# Editing a minibinder against a nuclear transport factor 2 family protein

The surface this binder covered was a stretch of beta sheet, with greasy and charged side chains on its strands and loops at its margins. It belongs to a nuclear transport factor 2 family protein from Burkholderiaceae.

Target sequence: MVPGAECCSAHLNKPCKEPPMNQENSAEVIIRARYQAWADALRERRFEWLDENLAHDYRFAARPYPDLRLNKADFIEADRKMQSADITIENVTARRVGEIILSLVIANVIESFAGDMGMHMPSLDEINHLVGGARLAYASAWRLVGDRWMCFDHYMIGRV

The 69-residue starting minibinder: SAEEKFDATLIAGFKKLLAHLSDMIPPEEIFDIAIDAASETSDADVLEELIDEALDEAKELYAERERLR

Folding the sequences together gives this model.
Amino acid sequence: MVPGAECCSAHLNKPCKEPPMNQENSAEVIIRARYQAWADALRERRFEWLDENLAHDYRFAARPYPDLRLNKADFIEADRKMQSADITIENVTARRVGEIILSLVIANVIESFAGDMGMHMPSLDEINHLVGGARLAYASAWRLVGDRWMCFDHYMIGRV
Amino acid sequence: SAEEKFDATLIAGFKKLLAHLSDMIPPEEIFDIAIDAASETSDADVLEELIDEALDEAKELYAERERLR
């Protein structure tokens, strides 16, 4: 075997079995960066970012509203009604499973919506109550498209 | 493909676990249930069975814990 020097250091004692308790794995680093860019885009009202960075088959659902089902276009249209966003990514748990990353994110969310949300959405008051200052958990699934990981399934679990 | 079916089953299973268990156990534990099931098999039908078994077991343990409080 002619390995990279570090992997086959003399005497073959490589105890990198358990990462430090606070260390993120590579999938978690990827997903934290993706969510940070998402949060920044919403803060800056750059909704074109969503069109460019969500998978073409993106779906959104929410546990508090079991009948809510949004495709990519409907999700972006709803997000255009967001007037302000302050989103802090608190914790990311993620694992790569074959060709996808499955993730769990805890975020502190202060979002405000205004305008007509449409007939298939919860009321404006319900939306603003849910996201207007809460610690929320989300699950998400991501696939690699070109060189970019894109979310294709997104689920709001609710307050934690 | 078989890989696509497995992935779809994993995602659907994880969402099922979240929908039913989020009032009972922390979401980090639910995540671990899904990942552990996915580590046991590469067959989507077996994965679905494992997730359903894990769901039933988690509900039973929670109900027992609540009874003992």

Every structure and outcome here was computed, and none was confirmed by experiment. Each trial made one edit to the working design, meaning the best binder so far, and only improvements were carried forward.

## Lysine 15 to glutamate

The prediction for lysine 15 to glutamate was greatly weakened binding. On the binder's first helix, Lys15 had formed a salt bridge with target Asp153. The variant had no reliable placement on the target, plausibly because attraction had become repulsion.

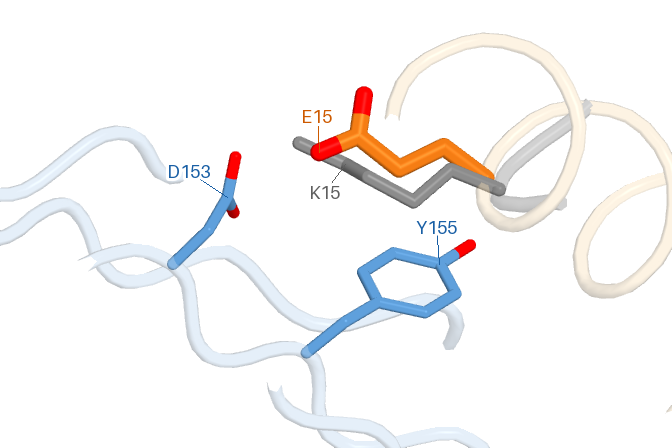
Lysine 15 (gray) to glutamate (orange), overlaid on the earlier pose, with target Asp153 and Tyr155 (blue). In every panel, a dashed line is a polar contact in that particular model; some don't hold up in repeat predictions, and the text doesn't count them.

## Isoleucine 11 to lysine

When isoleucine 11 was changed to lysine, predicted affinity fell steeply. This first-helix residue had nestled against target Ile100, Ala141, Phe152 and Asp153. No convincing complex emerged with lysine, whose charge was probably costly to bury in that mostly nonpolar patch.

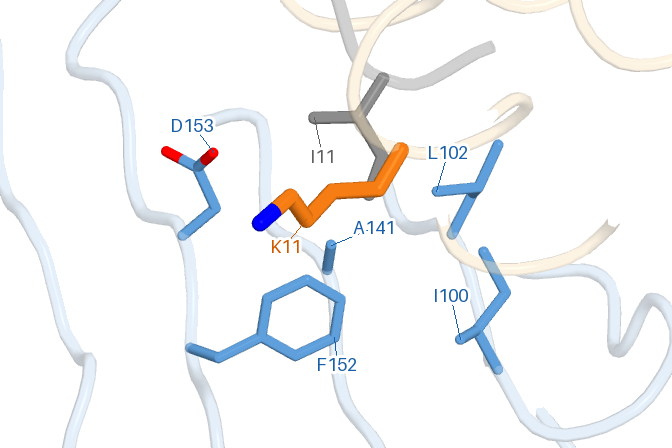
Isoleucine 11 to lysine, with target Ile100, Leu102, Ala141, Phe152 and Asp153.

## Leucine 10 to isoleucine

Modelling leucine 10 to isoleucine gave badly impaired binding. Leu10, on the first helix, had rested on target Val97 and Leu102, and the edit left the binder's position uncertain. Isoleucine is equally large but branches nearer the backbone, so shape probably mattered.

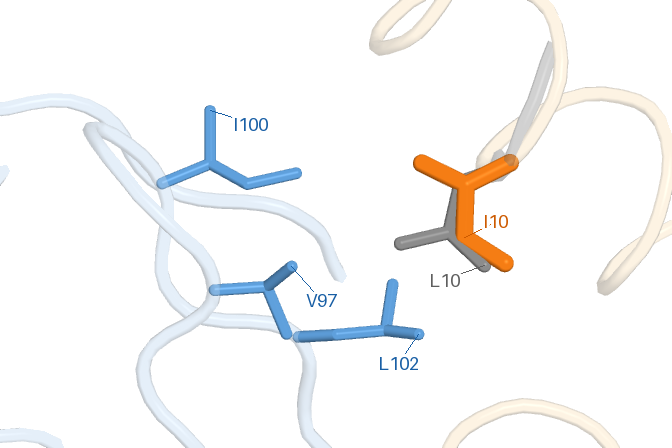
Leucine 10 to isoleucine, overlaid on the earlier pose, with target Val97, Ile100 and Leu102.

## Alanine 37 to proline

With alanine 37 changed to proline, computed binding was far weaker. Ala37 had no consistent target contact, yet the variant lacked a dependable pose. Proline cannot donate a backbone hydrogen bond and probably disrupted the binder's second helix, where it sat.

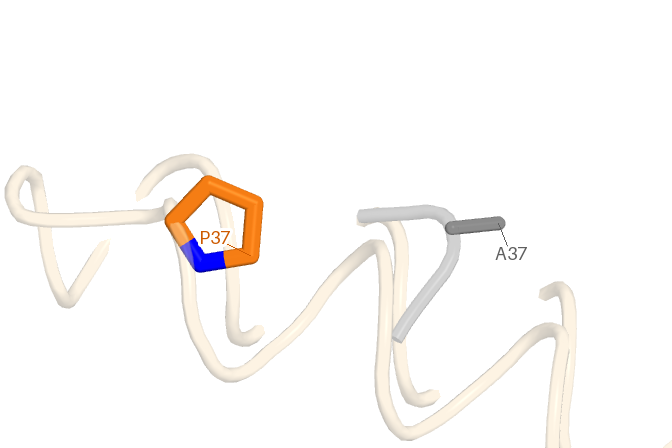
Alanine 37 to proline, overlaid on the earlier pose, with no target residue close enough to draw.

## Isoleucine 35 to phenylalanine

Isoleucine 35 to phenylalanine rendered the design a much poorer binder in the prediction. Ile35, on the second helix, had leaned on target Arg95. The larger, rigid ring may not have fitted, though the resulting complex was too uncertain to tell.

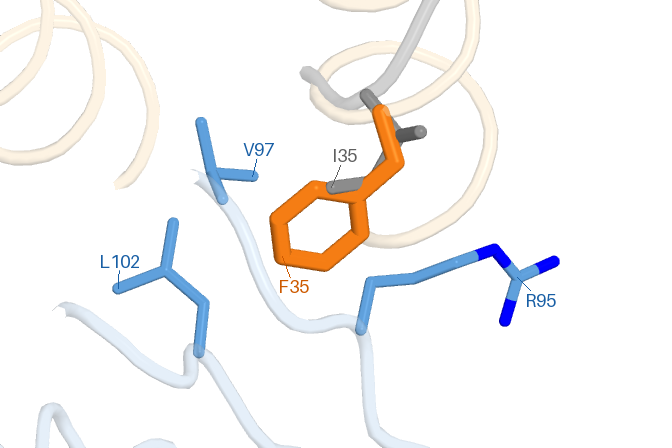
Isoleucine 35 to phenylalanine, with target Arg95, Val97 and Leu102.

## Lysine 15 to asparagine

Lysine 15 to asparagine appeared to leave predicted affinity far lower. Short, neutral asparagine could not keep the salt bridge to target Asp153, and no clear binding mode remained. Together with the glutamate trial, this suggested that losing lysine's charge or reach was damaging even without repulsion.

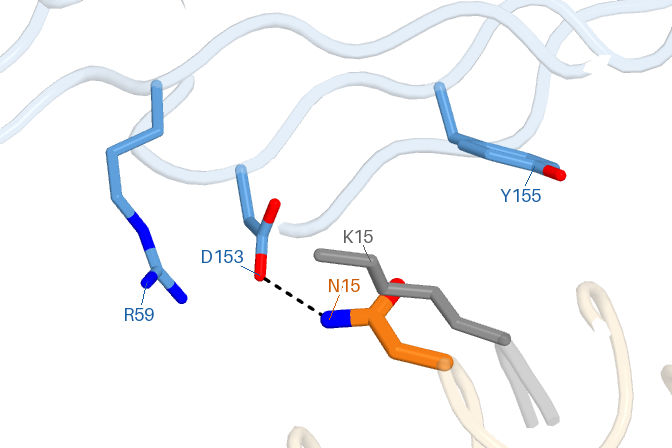
Lysine 15 to asparagine, with target Arg59, Asp153 and Tyr155.

## Leucine 10 to phenylalanine

The computed verdict on leucine 10 to phenylalanine was sharply weakened binding. Leucine's fit against target Val97 and Leu102 gave way to an unreliable pose. Both replacements here were hydrophobic, so greasiness alone seemed insufficient.

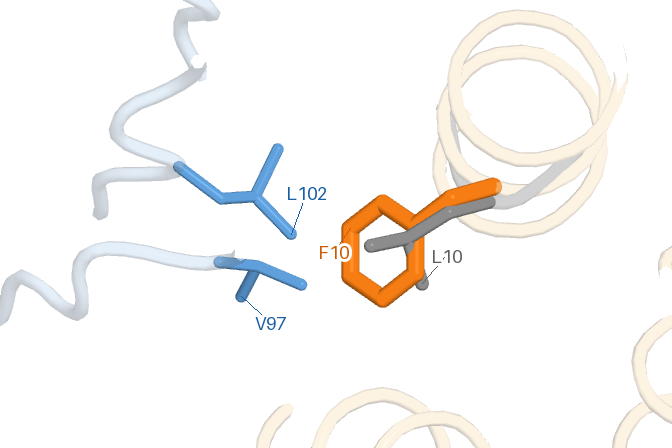
Leucine 10 to phenylalanine, overlaid on the earlier pose, with target Val97 and Leu102.

## Isoleucine 25 to tyrosine

When isoleucine 25 was changed to tyrosine, predicted affinity rose, and the variant became the working design. Neither side chain, in the loop between the two helices, touched the target consistently.

Elsewhere, binder Ala19 met target Arg63, binder Asp32 formed a salt bridge with target Arg95, and binder Ile35 reached target Leu102. Binder Leu18, Ser22 and Glu28 lost their packing against target Tyr155, Arg63 and Leu104, respectively. Tyrosine may have shifted how the helices sat, but no direct contact explained the gain.

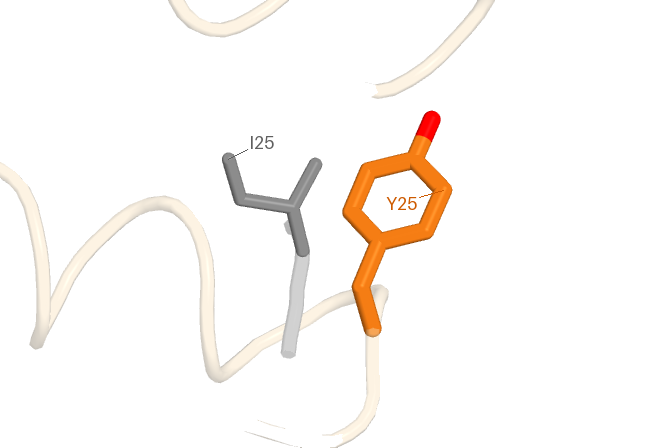
Isoleucine 25 to tyrosine, with no target residue close enough to draw.

## Phenylalanine 31 to serine

For phenylalanine 31 to serine, the model returned severely impaired binding. From the second helix, Phe31 had spread across target Thr93, Ala94, Arg95, Leu102, Ser103 and Leu104. Small, polar serine presumably left that patch uncovered, and the binder found no definite seat.

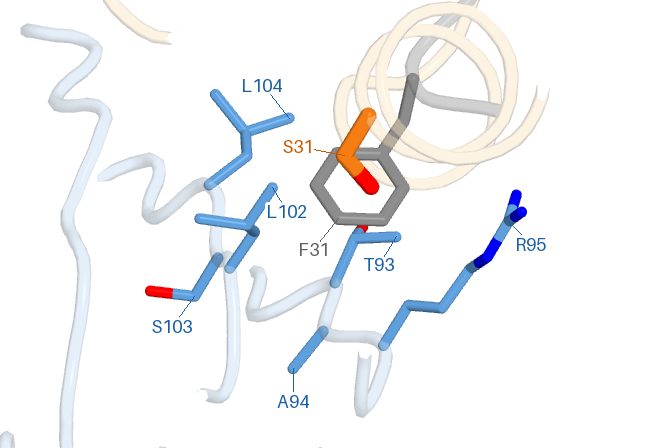
Phenylalanine 31 to serine, overlaid on the earlier pose, with target Thr93 to Arg95 and Leu102 to Leu104.

## Aspartate 23 to glutamine

With aspartate 23 changed to glutamine, predicted binding about matched the working design's. This loop residue traded a salt bridge with target Arg63 for packing against it, while binder Ala19 lost its packing and backbone hydrogen bond there. The charge seemed dispensable, but without a gain, aspartate stayed.

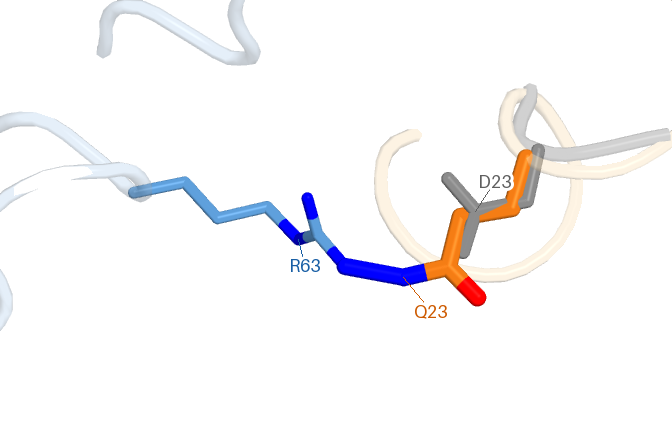
Aspartate 23 to glutamine, with target Arg63.

## Phenylalanine 31 to arginine

Phenylalanine 31 to arginine made the binder's expected grip far weaker. The ring's broad contact with the sheet was replaced by no trustworthy arrangement. Arginine offered bulk, but its charge was probably unwelcome beside target Arg95 and Leu102.

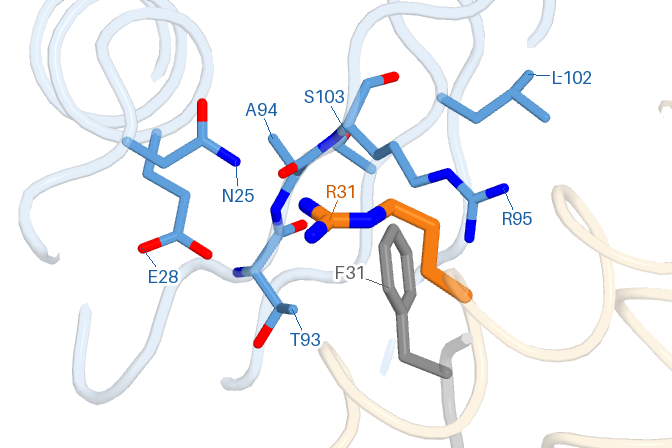
Phenylalanine 31 to arginine, with target residues including Thr93, Arg95 and Leu102.

## Glutamate 28 to valine

Glutamate 28 to valine seemed to leave computed affinity much lower. Glu28 had only grazed target Asn91, Thr93, Leu104 and Ile106, so contacts did little to explain why the pose became doubtful. Valine, branched close to the backbone, may have unsettled the second helix.

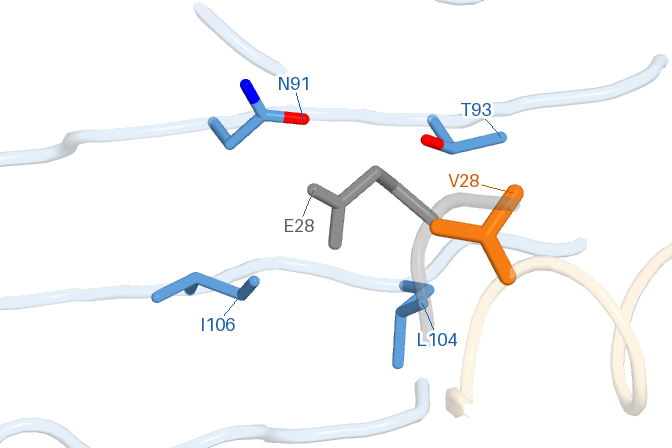
Glutamate 28 to valine, with target Asn91, Thr93, Leu104 and Ile106.

## Aspartate 7 to glutamate

The prediction for aspartate 7 to glutamate was greatly improved binding, and the edit joined Tyr25 in the working design. On the first helix, Asp7 had lain against target Ile100. Glutamate kept that contact and added a hydrogen bond to the backbone of target Glu99. Its extra methylene probably let the same acidic group reach the target's loop.

Binder Leu18, Ser22 and Glu28 also regained their earlier packing, while binder Ala19 lost its hold on target Arg63 and binder Asp32 its salt bridge to target Arg95.

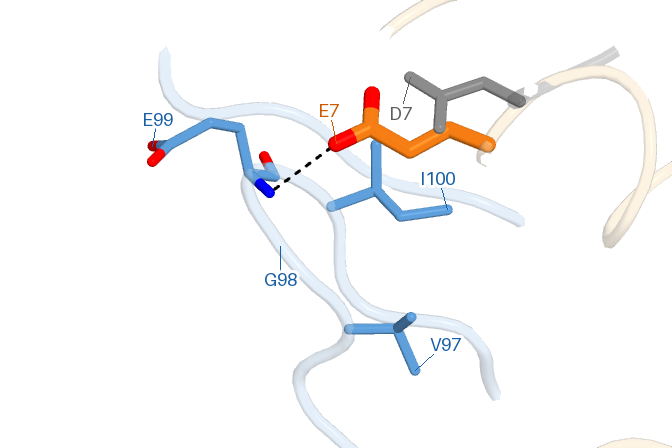
Aspartate 7 to glutamate, with target Val97, Gly98, Glu99 and Ile100.

## Proline 27 to methionine

When proline 27 was changed to methionine, predicted affinity held roughly level, so proline stayed. Early in the second helix, Pro27 had touched target Leu104 and Val160, and methionine added Ile106 and Ala137. Binder Phe14 gained packing against target Leu104 as binder Glu28 lost it, and binder Leu18 and Ala19 gained backbone hydrogen bonds to target Arg63. The added contacts brought no evident benefit.

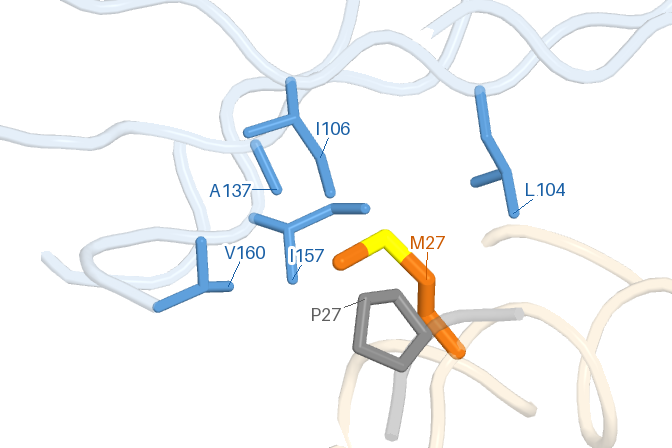
Proline 27 to methionine, with target Leu104, Ile106, Ala137, Ile157 and Val160.

## Alanine 19 to glutamate

Modelling alanine 19 to glutamate gave essentially unaltered binding, and the edit was dropped. Ala19, on the first helix, had brushed target Arg63 and Tyr155. Glutamate made a backbone hydrogen bond to Arg63, as alanine had in some variants, so its side chain apparently added little.

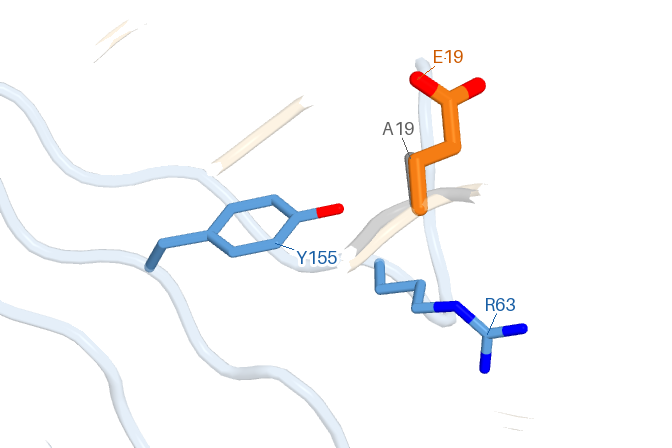
Alanine 19 to glutamate, with target Arg63 and Tyr155.

## Phenylalanine 6 to histidine

With phenylalanine 6 changed to histidine, modelled binding was far weaker. Phe6, on the first helix, had skimmed target Val97, whereas histidine made no lasting contact. Binder Glu7 lost its hydrogen bond to target Glu99, and binder Leu18 and Ser22 slipped off target Tyr155 and Arg63. New contacts from binder Lys15, Leu18 and Ala19 apparently did not compensate. Phenylalanine may have helped position its neighbour Glu7.

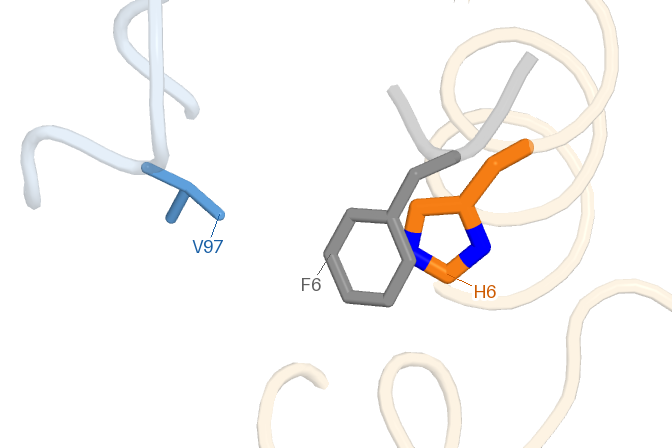
Phenylalanine 6 to histidine, with target Val97.

## Leucine 18 to proline

Leucine 18 to proline rendered the binder much less potent in predicted binding. Leu18 had covered target Tyr155 and Ile157, and the variant could not be placed reliably. Proline probably both removed that hydrophobic packing and distorted the first helix.

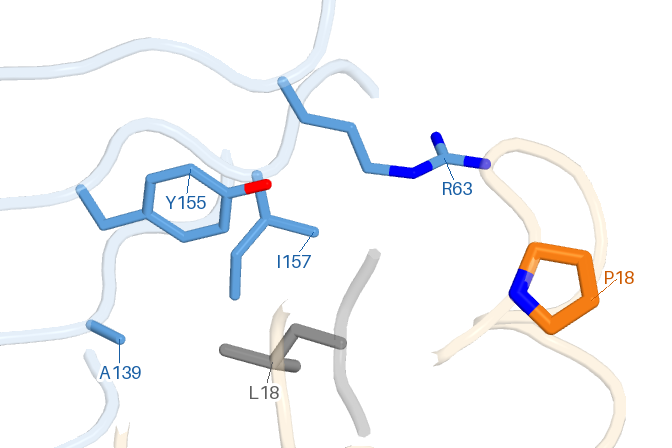
Leucine 18 to proline, overlaid on the earlier pose, with target Arg63, Ala139, Tyr155 and Ile157.

## Glutamate 28 to tryptophan

Glutamate 28 to tryptophan appeared to leave expected affinity about where it was, and was not kept. Glutamate had pressed against target Leu104, while tryptophan only brushed it and Ile106, and binder Phe6 settled onto target Val97. This tolerance suggested that valine's problem had been shape rather than lost charge.

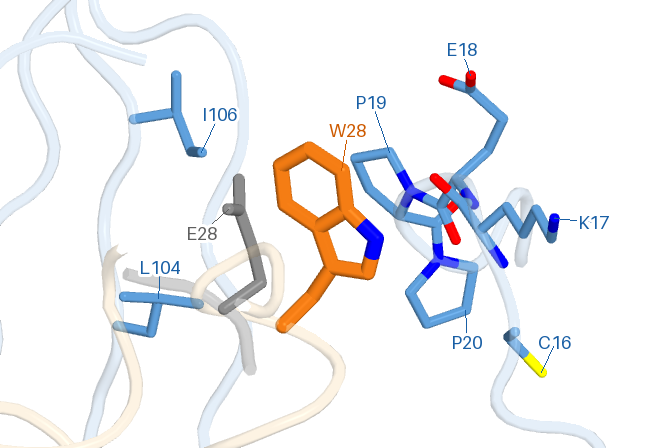
Glutamate 28 to tryptophan, with target Cys16 to Pro20, Leu104 and Ile106.

## Glutamate 7 to asparagine

The computed result for glutamate 7 to asparagine was greatly weakened binding. The binder adopted a different pose, in which this residue left target Glu99 and Ile100 and hydrogen bonded to target Arg63 and the backbone of Arg159. Shorter and neutral, asparagine probably could not anchor the original site.

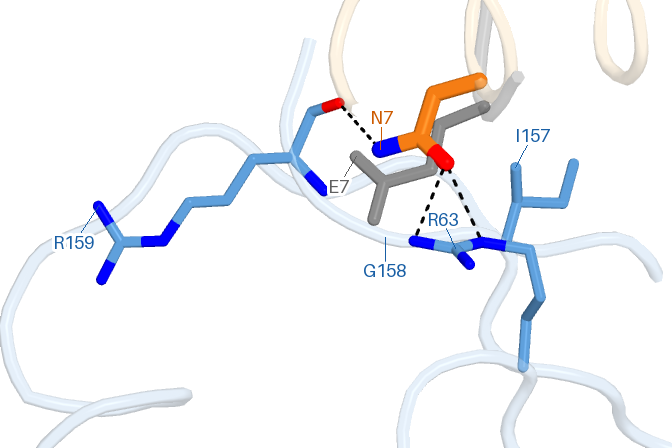
Glutamate 7 to asparagine, with the old binder overlaid on the new pose beside target Arg63, Ile157, Gly158 and Arg159.

## Isoleucine 25 to tyrosine with aspartate 7 to glutamate

The best design overall carried these two edits. It had a confidently modelled interface and was predicted to bind far better than the start.

Final sequence: SAEEKFEATLIAGFKKLLAHLSDMYPPEEIFDIAIDAASETSDADVLEELIDEALDEAKELYAERERLR

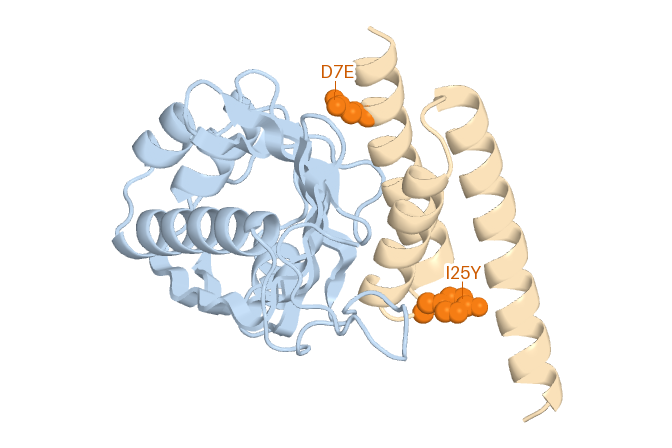
The final complex, with the target pale blue, the binder pale orange and its edited Glu7 and Tyr25 side chains as orange spheres.

## What this target wants from a binder

The predictions favored two helices laying well-fitted hydrophobic side chains on the sheet: binder Leu10, Ile11 and Leu18 from the first, and Phe31 and Ile35 from the second. Binder Phe14 also sat there, against target Leu102 and Ala139, but was never edited.

Around that core, they favored a glutamate at binder position 7, long enough to reach the backbone of target Glu99, and a lysine at 15 to pair with target Asp153. Binder Phe6 and Tyr25 were preferred despite little direct contact, while positions 19, 23, 27 and 28 each tolerated a replacement without gaining from it.

The predictions argued against putting charged or small polar residues in the hydrophobic core, introducing prolines within the helices, swapping binder Leu10 or Ile35 for a bulky ring, and placing side chains that branch near the backbone at binder positions 10 and 28.